The surface covered by the binder was mostly helical, with a patch of nonpolar side chains and several charged groups. It belonged to a Sel1 repeat family protein from Campylobacter, and the sequence used may represent a single domain. The binder was a 77-residue minibinder.

Target sequence: MKKIVLAMVVAGLCSLNLSAGELEDNIKKCDGGDAQACLKVSDAYFSMDENHPKRSEFHEKACNLKNADGCMLVGFSYEKKGDMANAKKFYTRACDLGNEVACTMK

Starting binder: MLVAEQDIDRYRARLFLEKELDDRILYSVEVRRADTGSLLGRVKFFAPKHRRLEKASPSRIHEILKWFVYYIEFLNQ

Structure prediction before any mutation:
């Protein structure tokens, strides 16, 4: 119903239907410290199933790698669960890392 | 006051200046489906006066609107 909008976690809108090989390559890059690759992996899991449990896992990996957008998306997940204390914590972290919009949410 | 309007994916996002306070400005973003005009959501936020959005570049506005479209849509899932 609204899957396409959630796929713009990279700095521009792009197609997020990754092949299985591209998914595996991005997982390897993510594990090697590439936070943008972590976000591409999360988008791929979202495309498979919008409730895929690994989606949030890769948002967290991106945030742990100091990616501001990853931390923002972790905040969204906590807010949707109603956990505003943790949502604000992650919005503050995203803001400090350079996501300007997160600064309006902390 | 309407500050900006952009189509982002299937949505039309509008940024409004709602109120100007001593140290900050209250803005809102309204997101509607571009094809039907159906309201998806609205969110309000503060920005400091030295970062006034009506003076912001179109690309900065686009980035801001993209995040609020994502936020509103994420919460509506």
């Amino acid at each position: 119903m609204k899957k396409i909008v959630l796929a713009m976690v990279v700095a521009g809108l792009c197609s997020l239907n990754l092949s299985a090989g591209e998914l595996e390559d991005n997982i390897k890059k993510c594990d090697g410290g590439d936070a943008q690759a972590c976000l591409k992996v999360s988008d791929a899991y979202f495309s498979m199933d919008e409730n895929h449990p690994k989606r949030s896992e890769f948002h967290e990996k991106a945030c742990n790698l100091k990616n501001a957008d990853g931390c923002m998306l972790v905040g969204f997940s906590y807010e949707k669960k109603g956990d505003m204390a943790n949502a604000k914590k992650f919005y503050t972290r995203a803001c400090d890392l350079g996501n300007e919009v997160a600064c309006t949410m902390k | 006051m309407l500050v900006a309007e952009q189509d982002i994916d299937r949505y039309r996002a509008r940024l409004f200046l709602e109120k100007e306070l001593d140290d900050r400005i209250l803005y809102s973003v309204e997101v509607r489906r571009a094809d039907t005009g159906s309201l998806l959501g609205r969110v309000k936020f503060f920005a400091p006066k030295h970062r006034r959005l009506e003076k912001a570049s179109p690309s900065r506005i686009h980035e801001i609107l993209k995040w609020f479209v994502y936020y509103i849509e994420f919460l509506n899932q």

All structures and outcomes were computed rather than measured, with each effect judged by comparing predicted interfaces. Every variant was made from the best design so far and compared with it. Substitutions were always in the binder.

## Variant 1: positions 45 and 60

Phe45→Trp enlarged a strand residue that rested on target Thr104, and Arg60→Lys changed a helix residue that formed a salt bridge with target Glu100. The variant was expected to be a weaker binder and was set aside. Both contacts survived, so they did not explain the decline.

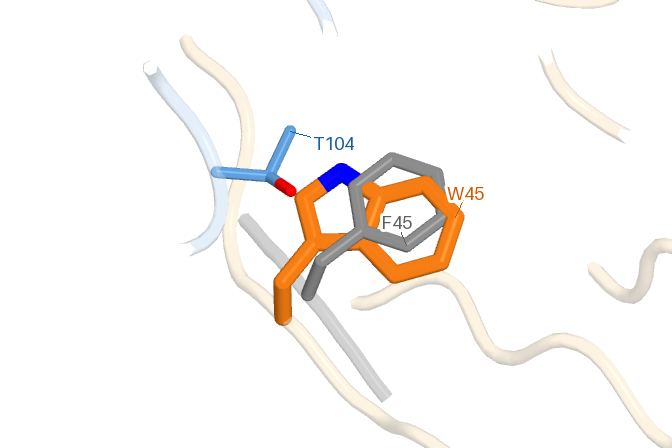
Phe45→Trp is shown beside target Thr104, with the old side chain in gray, the new one in orange and the target in blue. Only one of the repeated predictions is pictured each time, with dashes for its possible hydrogen bonds; the text counts only contacts that most of the models share.

## Variant 2: positions 46 and 74

Phe46→Ser removed a ring that grazed target Thr104. Phe74→Tyr added a hydroxyl to a ring lying against target Arg55, Phe76, Ser77 and Lys80. Predicted binding was essentially unchanged, and neither substitution was kept.

Tyr74 held the same neighbours but lost a backbone hydrogen bond to target Lys80. The binder shifted, losing contacts with target Met105 and Leu6 while its Gln77 gained a hydrogen bond to target Arg55. Gains and losses may have cancelled.

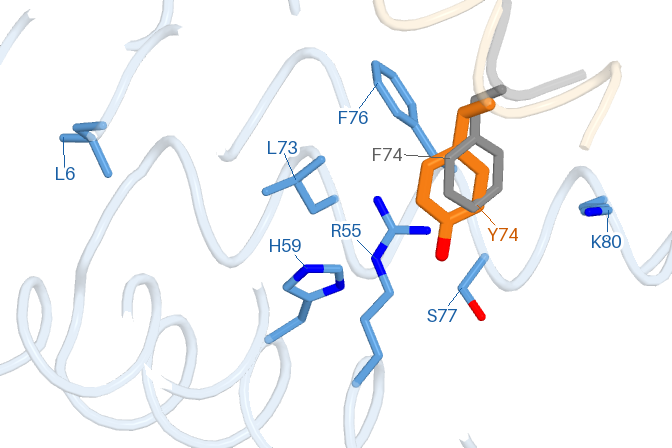
Phe74→Tyr is shown with target Arg55, Phe76, Ser77 and Lys80.

## Variant 3: positions 10 and 45

Arg10→Lys altered a loop residue with no lasting target contact, while Phe45→Asn replaced the ring on target Thr104 with a small amide. Together they were expected to hurt binding badly.

Asn45 still met target Thr104, Lys10 brushed target Met1, and binder Asp9 reached target Met8. These contacts gave no clear cause, although an amide may replace a broad nonpolar ring poorly.

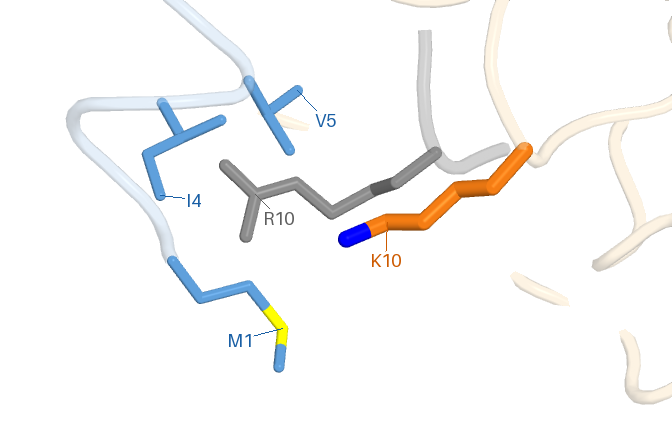
Arg10→Lys is shown with target Met1, Ile4 and Val5.

## Variant 4: positions 73 and 77

Glu73→Val removed an acid that skimmed target Lys2, Val5 and Leu6. Gln77→Phe changed the binder's last residue, which lay against target Phe46 and made a backbone hydrogen bond to target Lys80. The result was expected to be a much weaker binder.

Val73 now met target Phe46, and Phe77 moved to target Asn51 while keeping its backbone bond. The binder shifted, losing packing against target Val101, Met105 and Leu6. The new nonpolar groups may have favored a poorer placement of the helix.

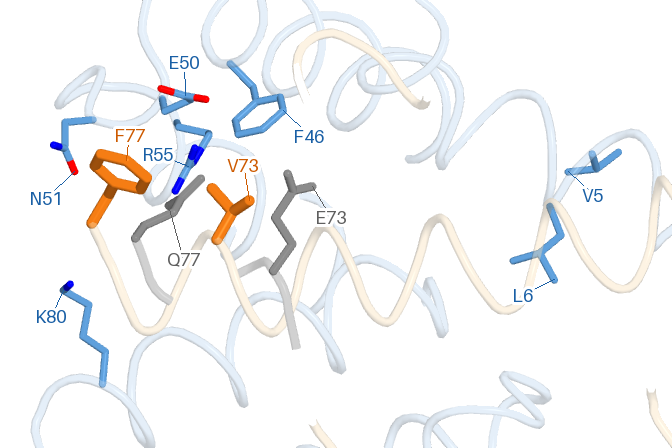
Gln77→Phe and Glu73→Val are shown with target Phe46, Asn51 and Lys80.

## Variant 5: positions 45 and 67

Phe45→Thr shortened the residue on target Thr104. Trp67→Val replaced a double ring that spanned target Asp69, Met72, Leu73, Phe76 and Val101. This pair was expected to hurt considerably.

Val67 no longer reached target Leu73 or Val101, and Thr45 only grazed the latter. The binder moved, with its Asp9 and Arg10 picking up contacts around target Phe46 and Ser47 as other packing was lost. Valine was probably too small for this broad patch, though its effect was not isolated.

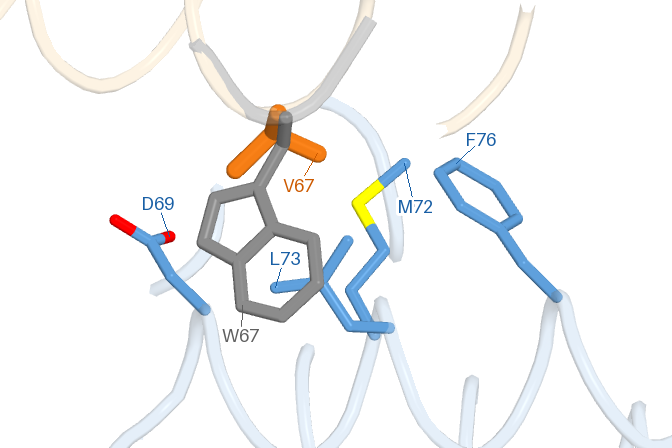
Trp67→Val is shown with target Asp69, Met72, Leu73 and Phe76, with the earlier binder laid onto the new pose.

## Variant 6: positions 69 and 75

Val69→Tyr enlarged a helix residue in faint contact with target Val5, and Leu75→Tyr enlarged one that leaned on target Glu79 and Lys80. The variant was expected to be a far weaker binder. It could not be placed reliably on the target, so no new contacts could be read. Crowding by the added rings was only one possible cause.

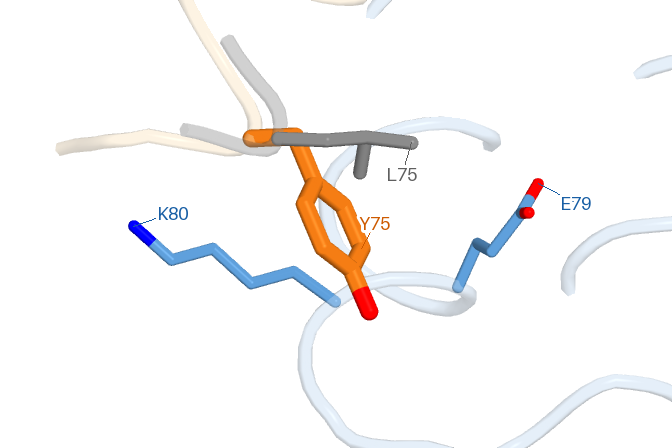
Leu75→Tyr is shown with target Glu79 and Lys80.

## Variant 7: positions 51 and 68

Arg51→Tyr changed a loop residue that paired with the negative charge of target Glu100. Phe68→His put a smaller, more polar ring where the helix met target Val101 and Met105. These substitutions were expected to hurt severely.

Both new residues only brushed their partners, the salt bridge vanished, and binder Ile64 left target Val101 as the pose changed. Losing charge pairing and nonpolar packing together probably accounted for the drop.

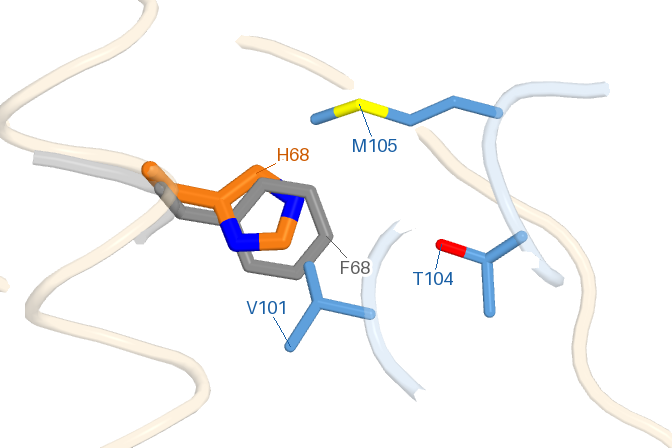
Phe68→His is shown with target Val101, Thr104 and Met105.

## Variant 8: positions 66 and 77

Lys66→Ile removed a charge that lightly touched target Met8. Gln77→Trp added bulk at the chain end, beside target Phe46 and Lys80. A much weaker binder was expected, and the starting design remained the best so far. The predicted arrangement was too uncertain to support an explanation from contacts.

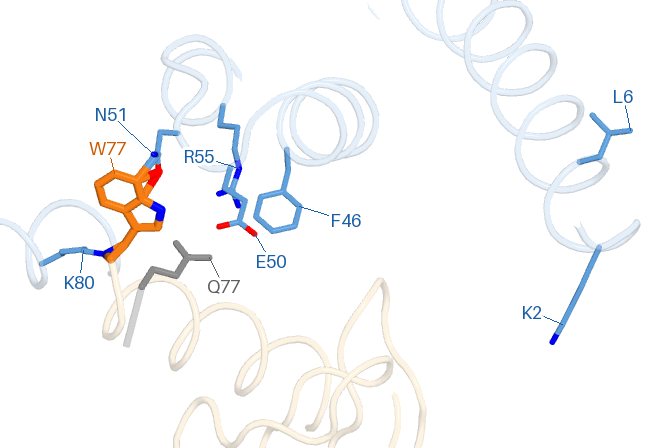
Gln77→Trp is shown with target Phe46, Arg55 and Lys80.

## Variant 9: positions 11 and 70

Tyr11→Phe removed a hydroxyl from a strand residue with no consistent target contact. Tyr70→Ile trimmed a helix residue that lay against target Val5, Leu6 and Phe76. The variant was expected to be a stronger binder, and both substitutions were carried forward.

Phe11 stayed off the interface, and Ile70 kept only target Phe76. The binder shifted, and its Gln77 formed a hydrogen bond to target Arg55. The compact isoleucine may have let the helix settle better. The new bond was an uncertain explanation, since it had also appeared in variant 2 without a net gain.

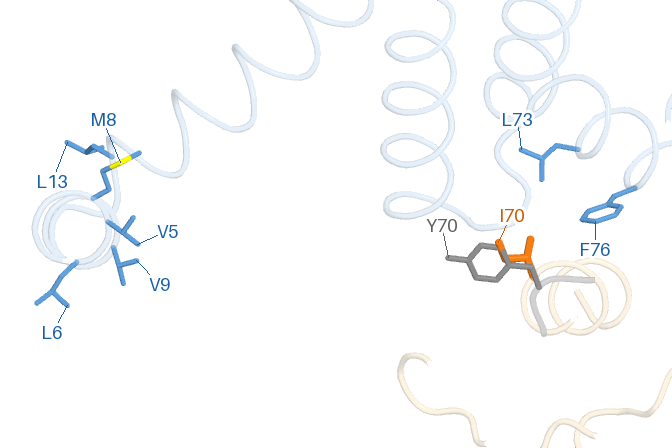
Tyr70→Ile is shown with target Val5, Leu6 and Phe76.

## Variant 10: positions 46 and 75

Phe46→His changed the ring that skimmed target Thr104. Leu75→Met replaced a branched side chain that by now rested only on target Lys80. The pair was expected to help, and it joined the best design so far.

His46 remained marginal, whereas Met75 reached target Phe76, Glu79 and Lys80. Binder Phe74 also regained its backbone hydrogen bond to that lysine. Flexible methionine plausibly fitted between the target's ring and the carbon stems of its charged residues, although His46 may have contributed.

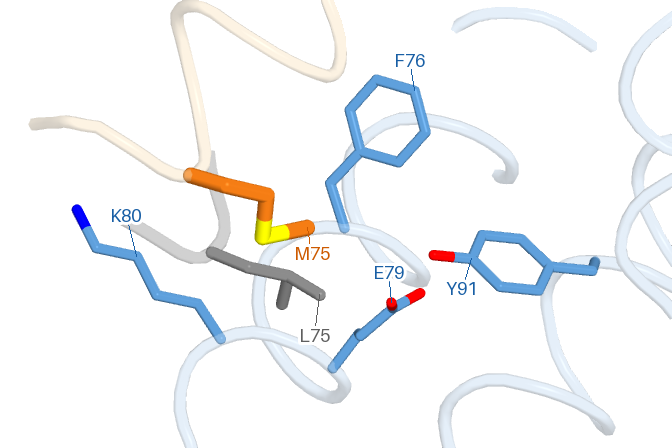
Leu75→Met is shown with target Phe76, Glu79, Lys80 and Tyr91.

## Variant 11: positions 71 and 74

Tyr71→Met replaced a ring that contacted target Phe76, Glu79 and Met105 and hydrogen-bonded to the glutamate. Phe74→Val shrank the residue covering target Arg55, Phe76, Ser77 and Lys80. This design was expected to be a far weaker binder.

Met71 kept its neighbours but lost the hydrogen bond. Val74 retained only target Phe76 and the backbone bond to target Lys80. Reduced coverage and the missing polar contact could both have mattered.

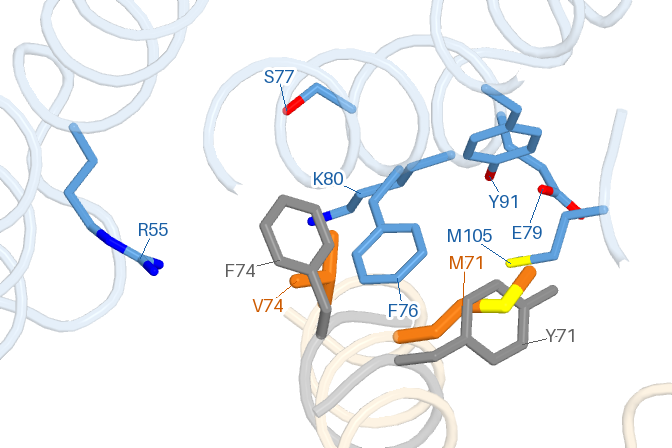
Phe74→Val and Tyr71→Met are shown with target Arg55, Phe76, Glu79, Lys80 and Met105.

## Variant 12: positions 68 and 73

Phe68→Tyr added a hydroxyl to the ring on target Val101 and Met105. Glu73→Asp shortened an acid that had no regular target partner at this stage. The substitutions were expected to help, and both were kept.

Tyr68 preserved the packing and added a hydrogen bond to target Thr104, while Asp73 stayed off the interface. The likeliest reason was that tyrosine gained a polar partner without giving up nonpolar contact, though it was never tested alone.

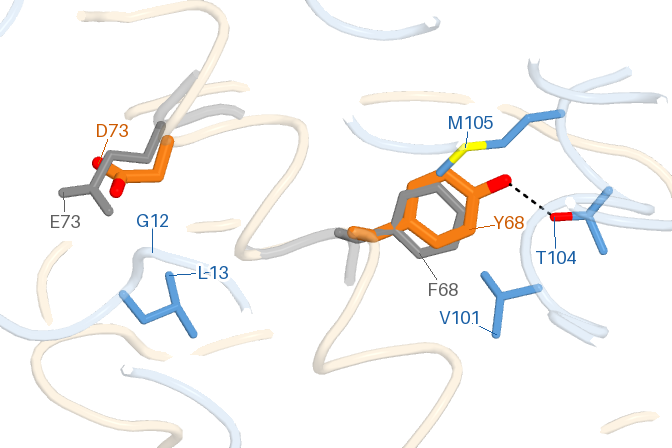
Phe68→Tyr and Glu73→Asp are shown with target Val101, Thr104 and Met105.

## Variant 13: positions 67 and 74

Trp67→Met removed the rings spanning target Asp69, Met72, Leu73, Phe76 and Val101. Phe74→Leu removed the ring against target Arg55, Phe76, Ser77 and Lys80. The combination was expected to hurt greatly.

Met67 held only target Asp69 and Met72, and Leu74 only target Phe76 and Lys80. The binder shifted, gaining contacts through its Asp9 and Arg10 while its Gln77 left target Phe46 and Arg55. Nonpolar character alone apparently could not replace the aromatic shapes at one or both sites.

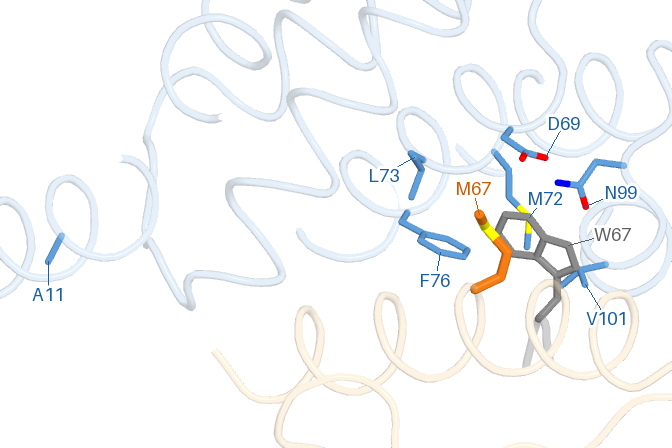
Trp67→Met is shown with target Asp69, Met72, Leu73, Phe76 and Val101.

## Variant 14: positions 45 and 75

Phe45→Ile put a branched side chain in place of the ring on target Thr104. Met75→Arg introduced a charge where the binder met target Phe76, Glu79 and Lys80. The variant was expected to be a much weaker binder.

Ile45 made no lasting contact, and Arg75 merely grazed target Lys80, forming no salt bridge with the neighbouring glutamate. Lost packing at both sites was the probable cause, perhaps worsened by repulsion from the lysine.

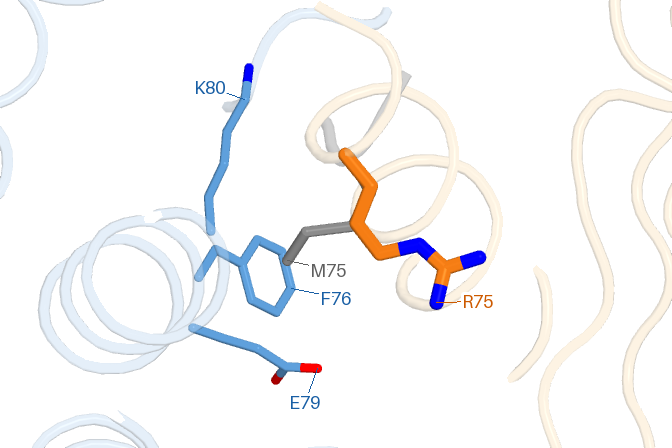
Met75→Arg is shown with target Phe76, Glu79 and Lys80.

## Variant 15: positions 67 and 77

Trp67→Gln placed an amide on the largely nonpolar patch around target Met72, Leu73 and Phe76. Gln77→Trp replaced the residue touching target Phe46 and hydrogen-bonded to target Arg55 and Lys80. The exchange was expected to hurt badly.

Gln67 met target Met8 and Val101 and bonded to target Asn99, but left most of the patch. Trp77 added target Lys3 and Glu50 while losing the arginine bond, and binder Ile70 left target Phe76. The scattered new contacts seemingly could not make up for the central packing.

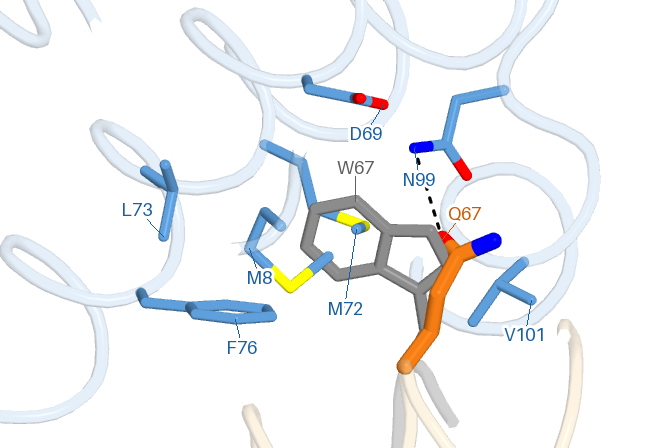
Trp67→Gln is shown with target Met72, Leu73, Phe76, Asn99 and Val101.

## Variant 16: positions 63 and 71

Glu63→Asn neutralized a residue that just reached target Val101. Tyr71→Arg replaced the ring that lay on target Phe76 and Met105 and hydrogen-bonded to target Glu79. Binding was expected to stay about level, so the best design so far was retained.

Arg71 kept both nonpolar neighbours and formed a salt bridge with the glutamate. Asn63 settled against target Val101, but binder Phe74 lost its backbone bond to target Lys80. Arginine's long stem and polar tip may have reproduced both roles of tyrosine.

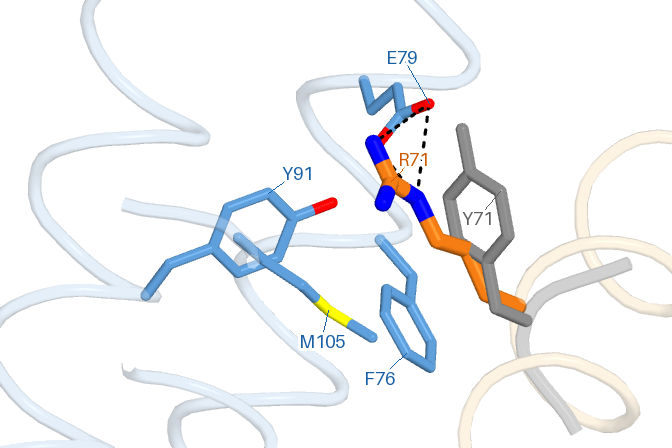
Tyr71→Arg is shown with target Phe76, Glu79, Tyr91 and Met105.

## Variant 17: positions 68 and 77

Tyr68→Trp enlarged the ring that covered target Val101 and Met105 and bonded to target Thr104. Gln77→Leu made a nonpolar residue of the one touching target Phe46, Arg55 and Lys80. The result was expected to be a weaker binder.

Packing persisted, and binder Ile64 regained target Val101, but the hydrogen bonds to target Thr104 and Arg55 disappeared. One or both probably mattered more than the added packing.

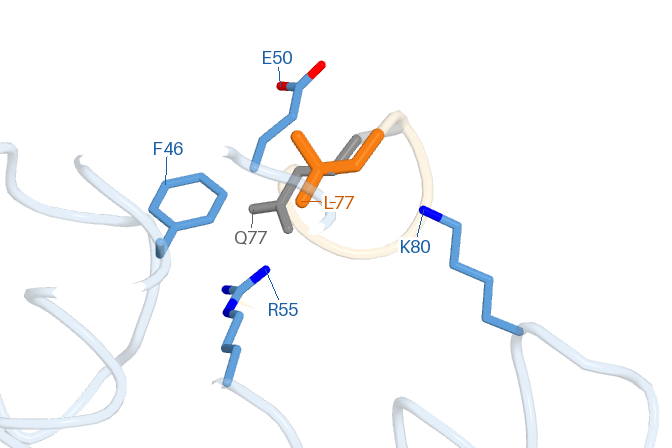
Gln77→Leu is shown with target Phe46, Glu50, Arg55 and Lys80.

## The resulting design and its lessons

Variant 12 was the best design overall. It carried Tyr11→Phe, Phe46→His, Phe68→Tyr, Tyr70→Ile, Glu73→Asp and Leu75→Met. It was expected to be a much stronger binder than the starting design, and its interface was predicted with confidence.

Final binder: MLVAEQDIDRFRARLFLEKELDDRILYSVEVRRADTGSLLGRVKFHAPKHRRLEKASPSRIHEILKWYVIYIDFMNQ

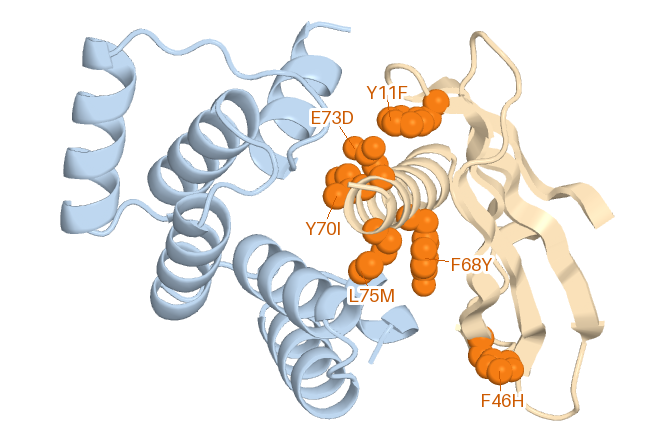
The whole final complex is shown with the target in pale blue, the binder in pale orange and the side chains that differ from the start as orange spheres.

The predictions favored a binder helix that gathered Trp67, Ile70, Tyr71, Phe74 and Met75 around target Phe76. The preferred side chains were a broad aromatic at 67, a compact nonpolar group at 70, an aromatic ring at 74 and a flexible, uncharged chain at 75. Because substitutions came in pairs, these individual preferences remained inferences.

Around that core, the predictions favored packing combined with a polar bond: binder Tyr68 with target Thr104, tyrosine or arginine at binder position 71 with target Glu79, and binder Gln77 with target Arg55. Outside the helix, the best design kept its Phe45 on target Thr104 and its Arg51 and Arg60 paired with target Glu100.

The changes to avoid, judging by the variants predicted to bind more weakly, were removing the rings at binder positions 67 or 74, replacing its Phe45 or either of those arginines, and placing histidine or tryptophan at 68, tyrosine or arginine at 75, or a large nonpolar residue at 77.